User: The target is the DUF302 domain-containing protein from Phaeodactylibacter sp., and the binder is an 80-residue minibinder.
Target sequence: MKSNFLGFHLFPLSDWRQLGPRLSGNNARHILAVIEHQETDEELTDFLGKILSAAKINLGQDALLLKVTKGENISFSNLSQSMPARHVLLFGAEPRQLGLHFALPLNQPVKVGGTCFLLAHPLGALFEEREAESRPAAAALWKNLKQLFLDSETLS
Starting binder, the first template: SEYVELEVTYRDGTVENYAVYNLTPKKVERFKEAIREYAKTPESKDIKTLKVYNVVGGVRFFLQKVTILDGKGNYEVEEA

A model of the two together, with the target as the first chain:
């Protein structure tokens, strides 16, 4: 369809059917993990798997993993109609890339429309912090993962 | 509403999604009308459905579905 339509500007969004290679996982627990495509190698994917495993989440079975590129626009509302999410974990990816226009402060979960959203530090930054004496980004992430997935009776 | 989404399903099964920003409620109604008028034109012959949603907080709220029957001006409309 043309980008200018009857005096309205149509801005293309990627349909979930077009995301194929950038989507993986069985989504058995309705958990969407969003990471930057350029940050993704096998080592960082394994690291994410270990992080989620600490919260008793199997990345491949329980979650849906989405890799986004800088400047890409994807409709979360389009994706979630076909692949439901009760939790969305953004690792450095910008909320506006998914069409999320509400305030989402770093490390502060927000519940909107029956879905809980968490913006965390980029996965690469969390990985580099492992070697540091103080690990505040990892601590904040763990506090939230524990609250949402291990201790959670409050955000559902 | 934060913005409007248009989902276009083609008869070959191809699906396209579009955002439309900065619409007042009056302009949303004009957009829905424009979709209905487009469905009457030959340019819509390869389209099966046109779905219009409000999106708020990442959630789609259905507004209108136009089903194009034959591309000869025959169509059906379903509204919320």
């Amino acid at each position: 369809m043309k980008s200018n339509f009857l005096g309205f500007h149509l801005f293309p969004l990627s349909d979930w059917r077009q995301l194929g290679p950038r989507l993986s996982g069985n989504n058995a627990r309705h958990i969407l993990a969003v990471i930057e495509h350029q940050e993704t190698d096998e080592e960082l994917t394994d690291f994410l798997g270990k992080i989620l495993s600490a919260a008793k989440i199997n990345l491949g079975q329980d979650a849906l993993l989405l890799k986004v590129t800088k400047g890409e626009n994807i409709s979360f509302s389009n994706l979630s109609q076909s692949m439901p999410a009760r939790h969305v974990l953004l690792f450095g990816a910008e909320p506006r890339q998914l069409g999320l226009h509400f305030a989402l402060p770093l490390n502060q979960p927000v519940k909107v429309g029956g879905t809980c959203f968490l913006l965390a530090h980029p996965l690469g930054a969390l990985f580099e912090e492992r070697e540091a004496e103080s690990r505040p980004a990892a601590a904040a992430l763990w506090k939230n993962l524990k609250q949402l997935f291990l201790d959670s009776e409050t955000l559902s | 509403s934060e913005y409007v989404e248009l989902e276009v399903t083609y008869r070959d099964g191809t699906v396209e999604n579009y955002a439309v920003y900065n619409l007042t409620p009056k302009k949303v109604e004009r957009f829905k009308e424009a979709i209905r008028e487009y469905a009457k034109t030959p340019e819509s012959k390869d389209i099966k459905t046109l779905k219009v949603y409000n999106v708020v907080g990442g959630v789609r709220f259905f507004l209108q579905k136009v089903t194009i029957l034959d591309g000869k001006g025959n169509y059906e409309v379903e509204e919320a």
All structures and binding effects discussed here are computed predictions, not laboratory measurements. The first mutant has one substitution in helix 1 of the binder, R to M at position 30. What does R30 do, and what does the change bring?

Expert: R30 sits at the edge of the interface, where it only grazes the target's F8. The predicted effect is neutral, so the template stays as it is. M30 grazes F8 just as lightly. A residue with so little contact probably has little to lose, even when a positive charge gives way to a neutral, greasy side chain.

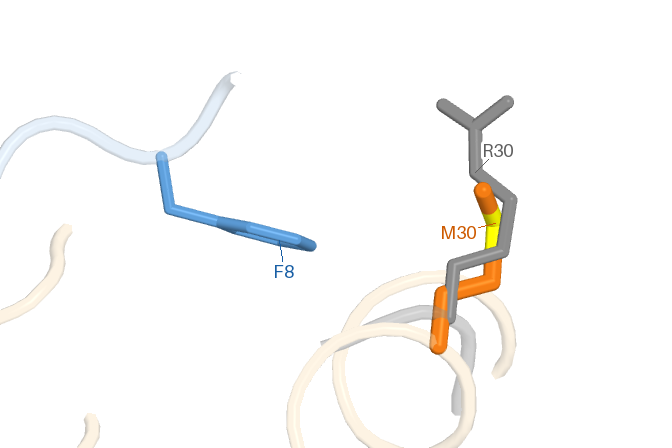
R to M at position 30, with the old side chain in gray, the new one in orange and the target's F8 in blue. In every panel, a dashed line is a polar contact in that particular model; the text goes by what most predictions agree on, which may be fewer bonds.

User: The next mutant carries two substitutions: L to K at position 23, in a loop, and R to F at position 60, in strand 4. What are those residues doing in the template?

Expert: L23 rests against the target's F8. R60 lies against S77, N78 and Q81 and hydrogen-bonds to Q81. Together the substitutions are predicted to destabilize the complex strongly, and the template is kept. The model gives no dependable placement for either new side chain, so there are no new contacts to read. Each swap looks poorly matched to its surroundings, with a charge facing a phenylalanine and a phenylalanine facing polar residues, but the pair can't be separated.

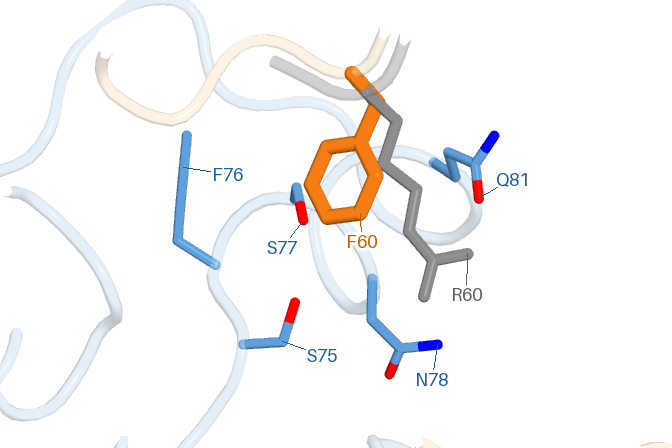
R to F at position 60, laid onto the earlier design's pose, with the target's S75, F76, S77, N78 and Q81.

User: Now a single substitution, Y to A at position 21, in the loop after strand 2. What does Y21 touch?

Expert: Its ring packs against the target's F11. With alanine there, the predicted effect is strongly negative, and the template doesn't change. No reliable contact can be assigned to A21. The likely reason is size: alanine is too small to replace an aromatic ring beside F11.

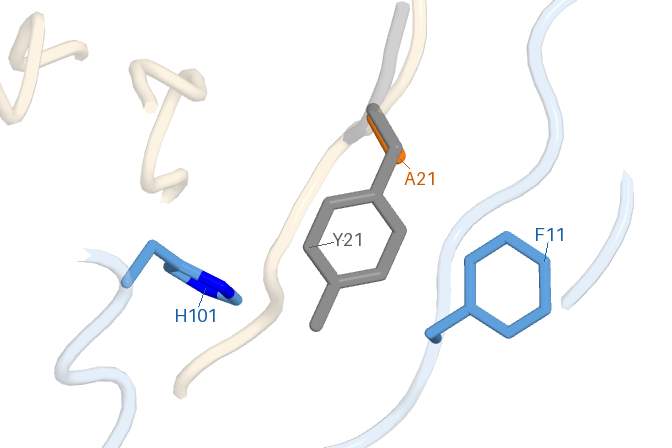
Y to A at position 21, laid onto the earlier design's pose, with the target's F11 and H101.

User: What about a mutant with Y to H at position 3, in strand 1, and R to N at position 60?

Expert: Y3 packs on the target's G99 and H101, while R60 has the contacts with S77, N78 and Q81 already described. This pair is predicted to stabilize the complex, so H3 and N60 both enter the template. H3 still packs on G99 and now hydrogen-bonds to H101. N60 hydrogen-bonds to S77 and Q81 and packs on both, but no longer on N78. Elsewhere, the binder's E5 loses a hydrogen bond to S77, and its E7 no longer sits close to the target's D15, a residue of like charge. Compact polar side chains seem to suit these polar neighbours, though nothing here shows which substitution matters more.

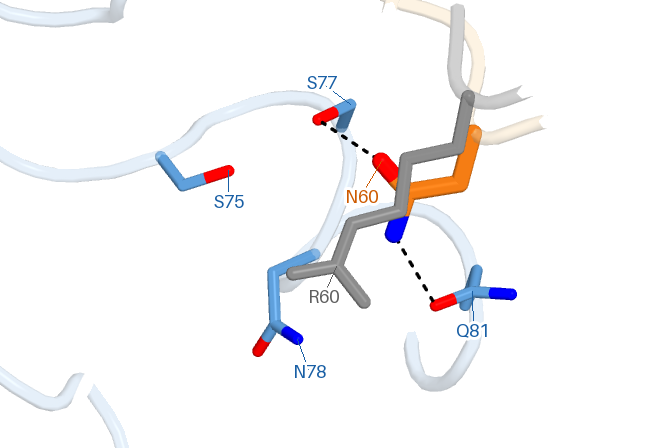
R to N at position 60, with the target's S75, S77, N78 and Q81.

User: On that new template, Y becomes W at position 18, in strand 2. What is at stake there?

Expert: Y18 packs on the target's M1, L10, F11 and P12, and its side chain also hydrogen-bonds to the backbone of M1. The predicted effect of tryptophan is positive, and W18 is carried forward. It keeps all four packing partners but gives up the hydrogen bond, while the binder's V8 gains packing on M1. The larger aromatic surface probably makes up for the lost polar contact in such a greasy patch.

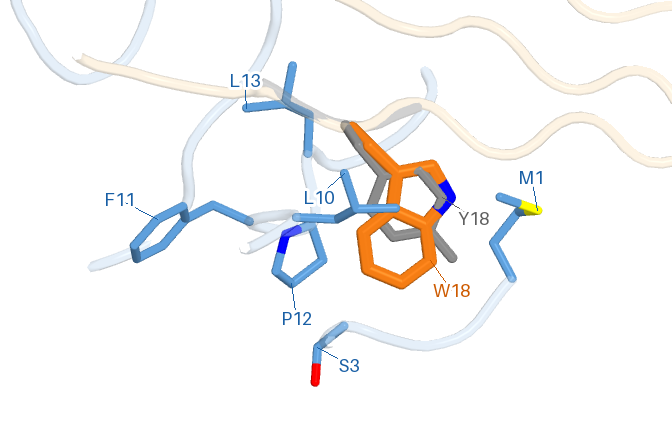
Y to W at position 18, with the target's M1, S3, L10, F11, P12 and L13.

User: F31 in helix 1 comes next, with a substitution of F to L at position 31. What does the phenylalanine hold on to?

Expert: It packs on the target's F5, F8 and L10. Replacing it with leucine is predicted to make no real difference, and the template keeps F31. L31 packs only on F8. The binder's Y38 also loses its packing on M1, and E7 loses a salt bridge with the target's R17. Those losses might suggest a worse result, so the contacts don't fully explain the neutral one; leucine is at least still hydrophobic.

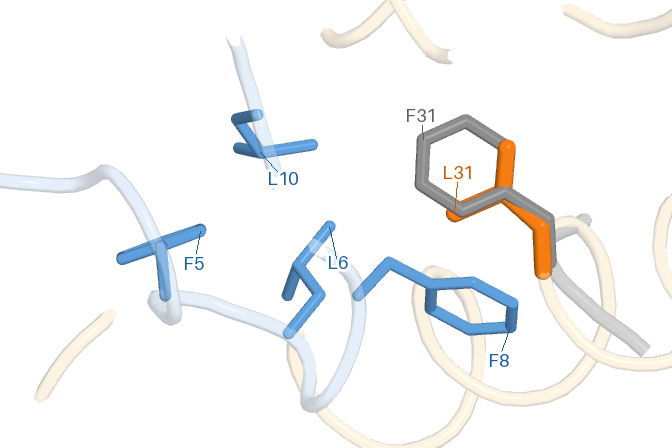
F to L at position 31, with the target's F5, L6, F8 and L10.

User: Suppose the same position goes from F to G, together with E to I at position 16, in strand 2?

Expert: F31 has the three hydrophobic partners just named, and the side chain of E16 hydrogen-bonds to the backbone of M1. This double mutant is predicted to destabilize the complex severely, so the template stands. Neither new residue is placed reliably. Glycine has no side chain to pack with, and isoleucine's can't form a hydrogen bond, so either change could contribute; the mutant doesn't say how much.

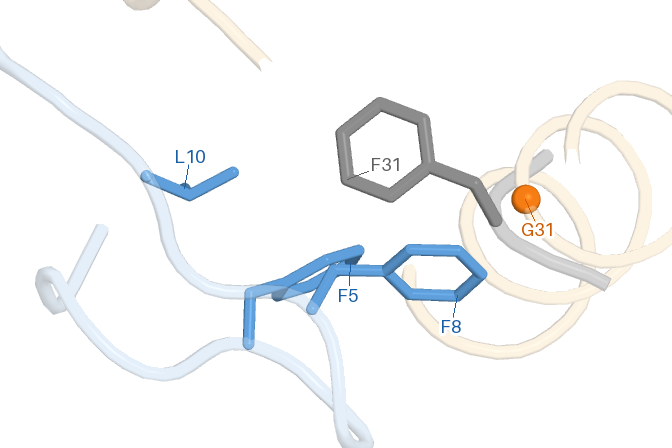
F to G at position 31, with the target's F5, F8 and L10.

User: Next is a reversal of charge in strand 1, E to R at position 5. What does E5 contribute?

Expert: E5 packs on the target's L13 and hydrogen-bonds to S75. The predicted effect of arginine is strongly negative, and E5 stays. Yet R5 is far from idle: it packs on L13 and N78 and hydrogen-bonds to S77 and Q81. The binder's Y53 and V55 also gain contacts, with Q81 and S77. Against that, the S75 hydrogen bond is gone, E7 loses its salt bridge with R17, and N60 trades its bond to Q81 for one to the backbone of S77. More contacts don't mean a better prediction here, perhaps because the acidic group itself matters.

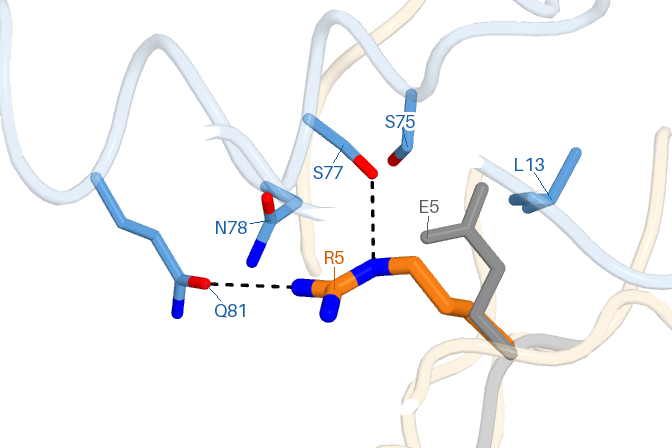
E to R at position 5, with the target's L13, S75, S77, N78 and Q81.

User: And V to H at position 59, in strand 4?

Expert: V59 has only a marginal contact with the target's S77. Histidine is predicted to stabilize the complex, and H59 joins the template. Its own contact with S77 is just as slight as before, so the listed contacts offer no explanation for the gain.

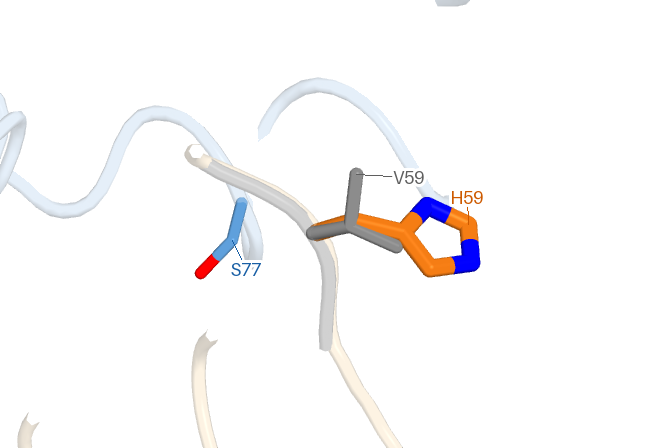
V to H at position 59, with the target's S77.

User: The following mutant combines V to I at position 15, in strand 2, with Y to M at position 53, in strand 3. What do the original residues do?

Expert: V15 packs on the target's D15 and R17, and its backbone hydrogen-bonds to Q18. Y53 only skims Q81. The pair is predicted to destabilize the complex by a wide margin, leaving the template unchanged. I15 makes only faint contact with D15, R17 and Q18, and M53 has no lasting contact at all. The extra bulk of isoleucine may fit poorly at position 15, but Y53M is not ruled out as a cause.

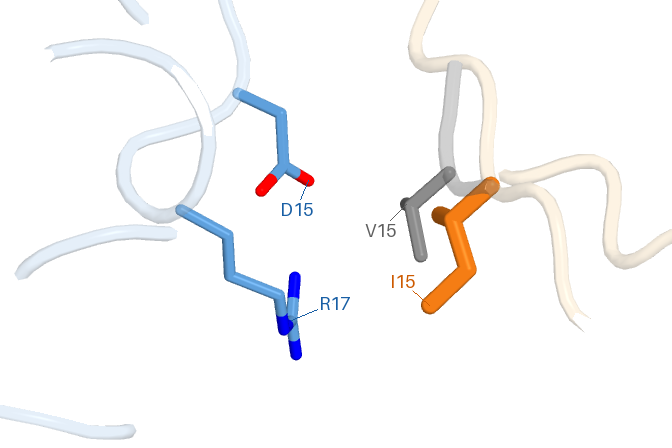
V to I at position 15, with the target's D15 and R17.

User: What if two buried-looking positions become charged, with A to E at position 19, in strand 2, and F to K at position 31?

Expert: A19 pairs backbone to backbone with the target's F11 and packs on L13; F31 packs on F5, F8 and L10. The predicted effect is strongly negative, and both original residues remain. Neither charged side chain gets a trustworthy position. Charge is a poor match for these hydrophobic partners, which may be the reason, though the two changes can't be told apart.

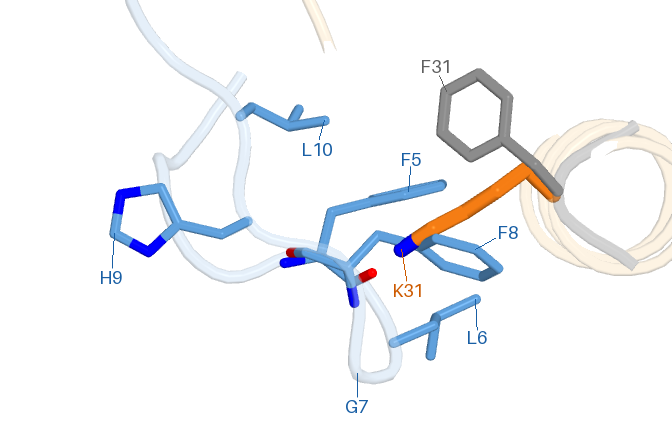
F to K at position 31, laid onto the earlier design's pose, with the target's F5, L6, G7, F8, H9 and L10.

User: Position 5 again, this time E to K. Does the shorter basic residue behave differently from arginine?

Expert: The starting point is the same, with E5 on L13 and bonded to S75. Lysine, too, is predicted to destabilize the complex heavily, so E5 is retained. K5 still packs on L13 but hydrogen-bonds to N78 instead of S75. The binder's E2 gains a bond to the backbone of H101, while H3 loses its bond to that residue and V15 its packing on D15 and R17. As with arginine, a positive charge seems unwelcome here.

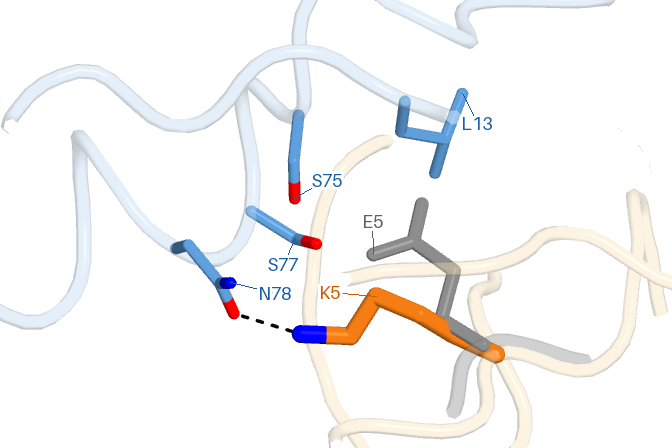
E to K at position 5, with the target's L13, S75, S77 and N78.

User: Then V to A at position 15, with nothing else changed?

Expert: V15 packs on D15 and R17 and holds Q18 through its backbone. Trimming it to alanine has a strongly negative predicted effect, and the template is unaltered. A15 keeps the backbone bond and the packing on R17 but loses D15. N17 picks up contacts with N78, E7 again lies near the like-charged D15, and H3 loses its bond to H101. Alanine probably has too little side chain to fill this spot.

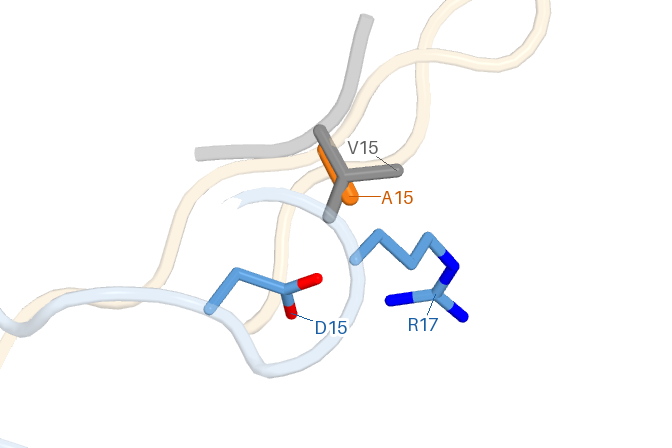
V to A at position 15, with the target's D15 and R17.

User: Its neighbour in strand 2 is next, N to A at position 17. What does N17 supply?

Expert: N17 pairs backbone to backbone with the target's L13, packs on it, and hydrogen-bonds to D15. Alanine is predicted to destabilize the complex greatly, so N17 stays. A17 keeps both contacts with L13 but not the bond to D15, which its side chain can't make; that is the likeliest cause. There are side effects as well: W18 reaches S3 and H59 reaches G113, while V8 loses M1 and V15 loses D15.

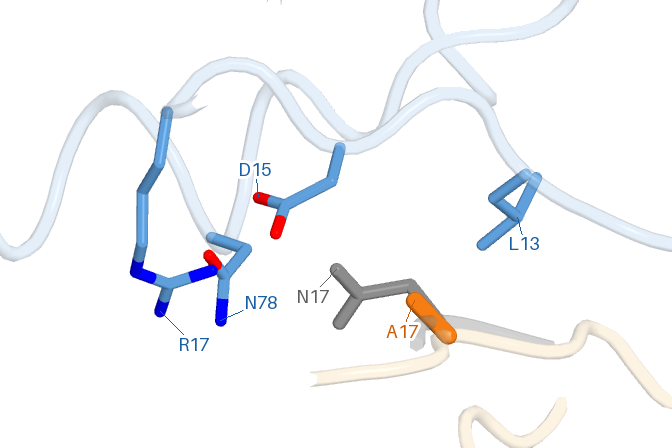
N to A at position 17, with the target's L13, D15, R17 and N78.

User: Another double mutant: W to M at position 18 and K to F at position 27, in helix 1?

Expert: W18 covers M1, L10, F11 and P12, while K27 scarcely meets F8. The predicted effect is strongly negative, and the template keeps both residues. No firm contacts can be given for M18 or F27. Methionine is hydrophobic but lacks the aromatic surface of tryptophan, which may count here, although K27F could also play a part.

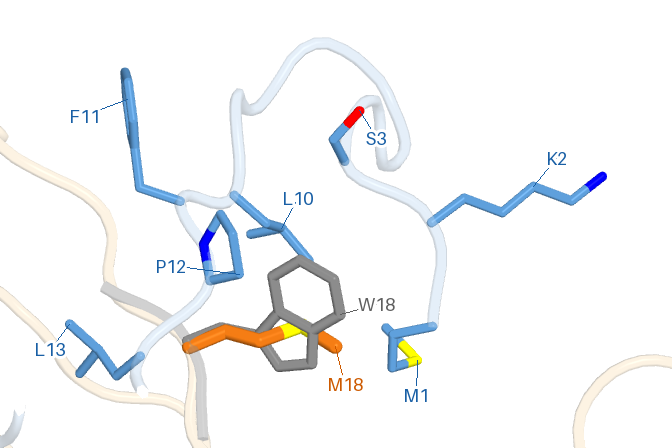
W to M at position 18, laid onto the earlier design's pose, with the target's M1, K2, S3, L10, F11, P12 and L13.

User: And Y to F at position 21 combined with F to L at position 31?

Expert: Y21 packs on F11, and F31 on F5, F8 and L10. This combination is predicted to destabilize the complex strongly, so neither substitution is adopted. F21 still packs on F11, and L31 keeps F5 and F8 but not L10. V20 gains packing on F8, and Y38 loses M1. The contacts don't explain so large a drop. Since F31L alone was neutral on an earlier template, the hydroxyl of Y21 may matter, or the two changes may add up badly.

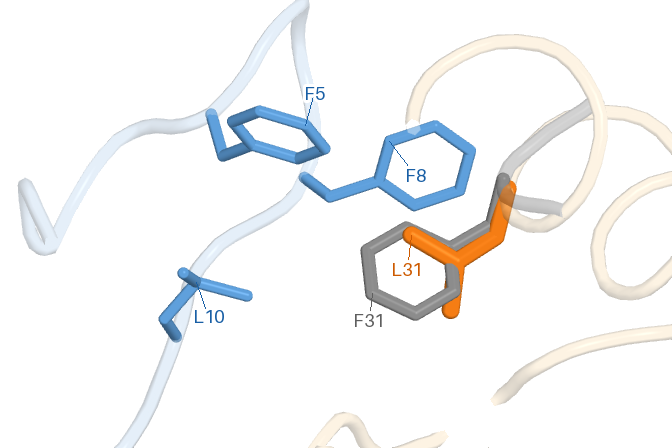
F to L at position 31, with the target's F5, F8 and L10.

User: Last, E to L at position 5 with G to S at position 57, in a loop. What happens there?

Expert: E5 has its contacts with L13 and S75, and G57 just brushes F102 and V112. The predicted effect is negative, though less so than for arginine or lysine at position 5, and the template holds. L5 touches L13, S75, S77 and N78 only lightly, whereas S57 packs on V112. N17 and A34 gain packing on D15 and F5, but H3 loses its bond to H101 and E7 lies near D15 again. Leucine can't replace the hydrogen bond to S75, a plausible reason, with G57S as a possible contributor.

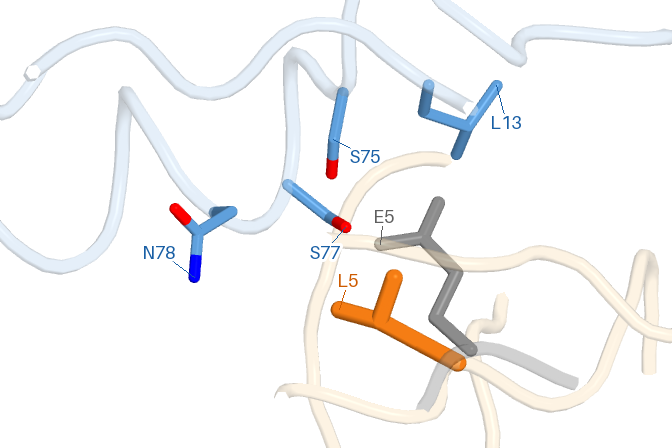
E to L at position 5, with the target's L13, S75, S77 and N78.

User: Which design comes out best overall, and what does this target want from a binder?

Expert: The best is the template with Y3H, Y18W, V59H and R60N, predicted to be far better than the starting design.
Final sequence: SEHVELEVTYRDGTVENWAVYNLTPKKVERFKEAIREYAKTPESKDIKTLKVYNVVGGHNFFLQKVTILDGKGNYEVEEA

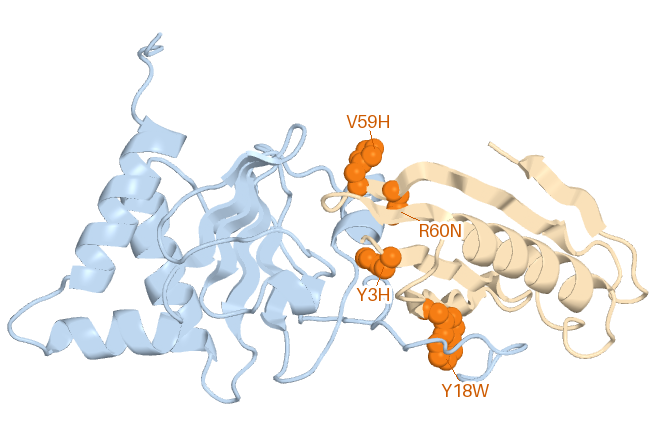
The whole final complex, with the target in pale blue, the binder in pale orange and the side chains that differ from the start as orange spheres.

The predictions favor a binder that treats the site as two kinds of surface. Against the hydrophobic stretch from F5 to P12, together with M1, they favor broad, greasy side chains. Tryptophan at position 18 does better than tyrosine, and an aromatic at 21 appears important, with tyrosine the safest choice. Position 31 accepts leucine in place of phenylalanine on its own, but glycine and lysine appear only in double mutants that fare badly. L23 and A19 also face this region, and a charge at either is best avoided, though that advice too rests on double mutants.

Around D15, S75, S77, Q81 and H101, the predictions favor well-matched polar groups. Position 5 wants glutamate: arginine and lysine are much worse, and leucine, tested alongside G57S, is worse too. N17 should keep the side chain that bonds to D15. H3 and N60 suit their polar neighbours, but they were tested only as a pair. Valine fits position 15 better than alanine, and probably better than isoleucine. H59 helps for reasons the contacts don't show.

The broader lesson is to match the character of each patch rather than count contacts: arginine at position 5 gains several and is still predicted to be much worse.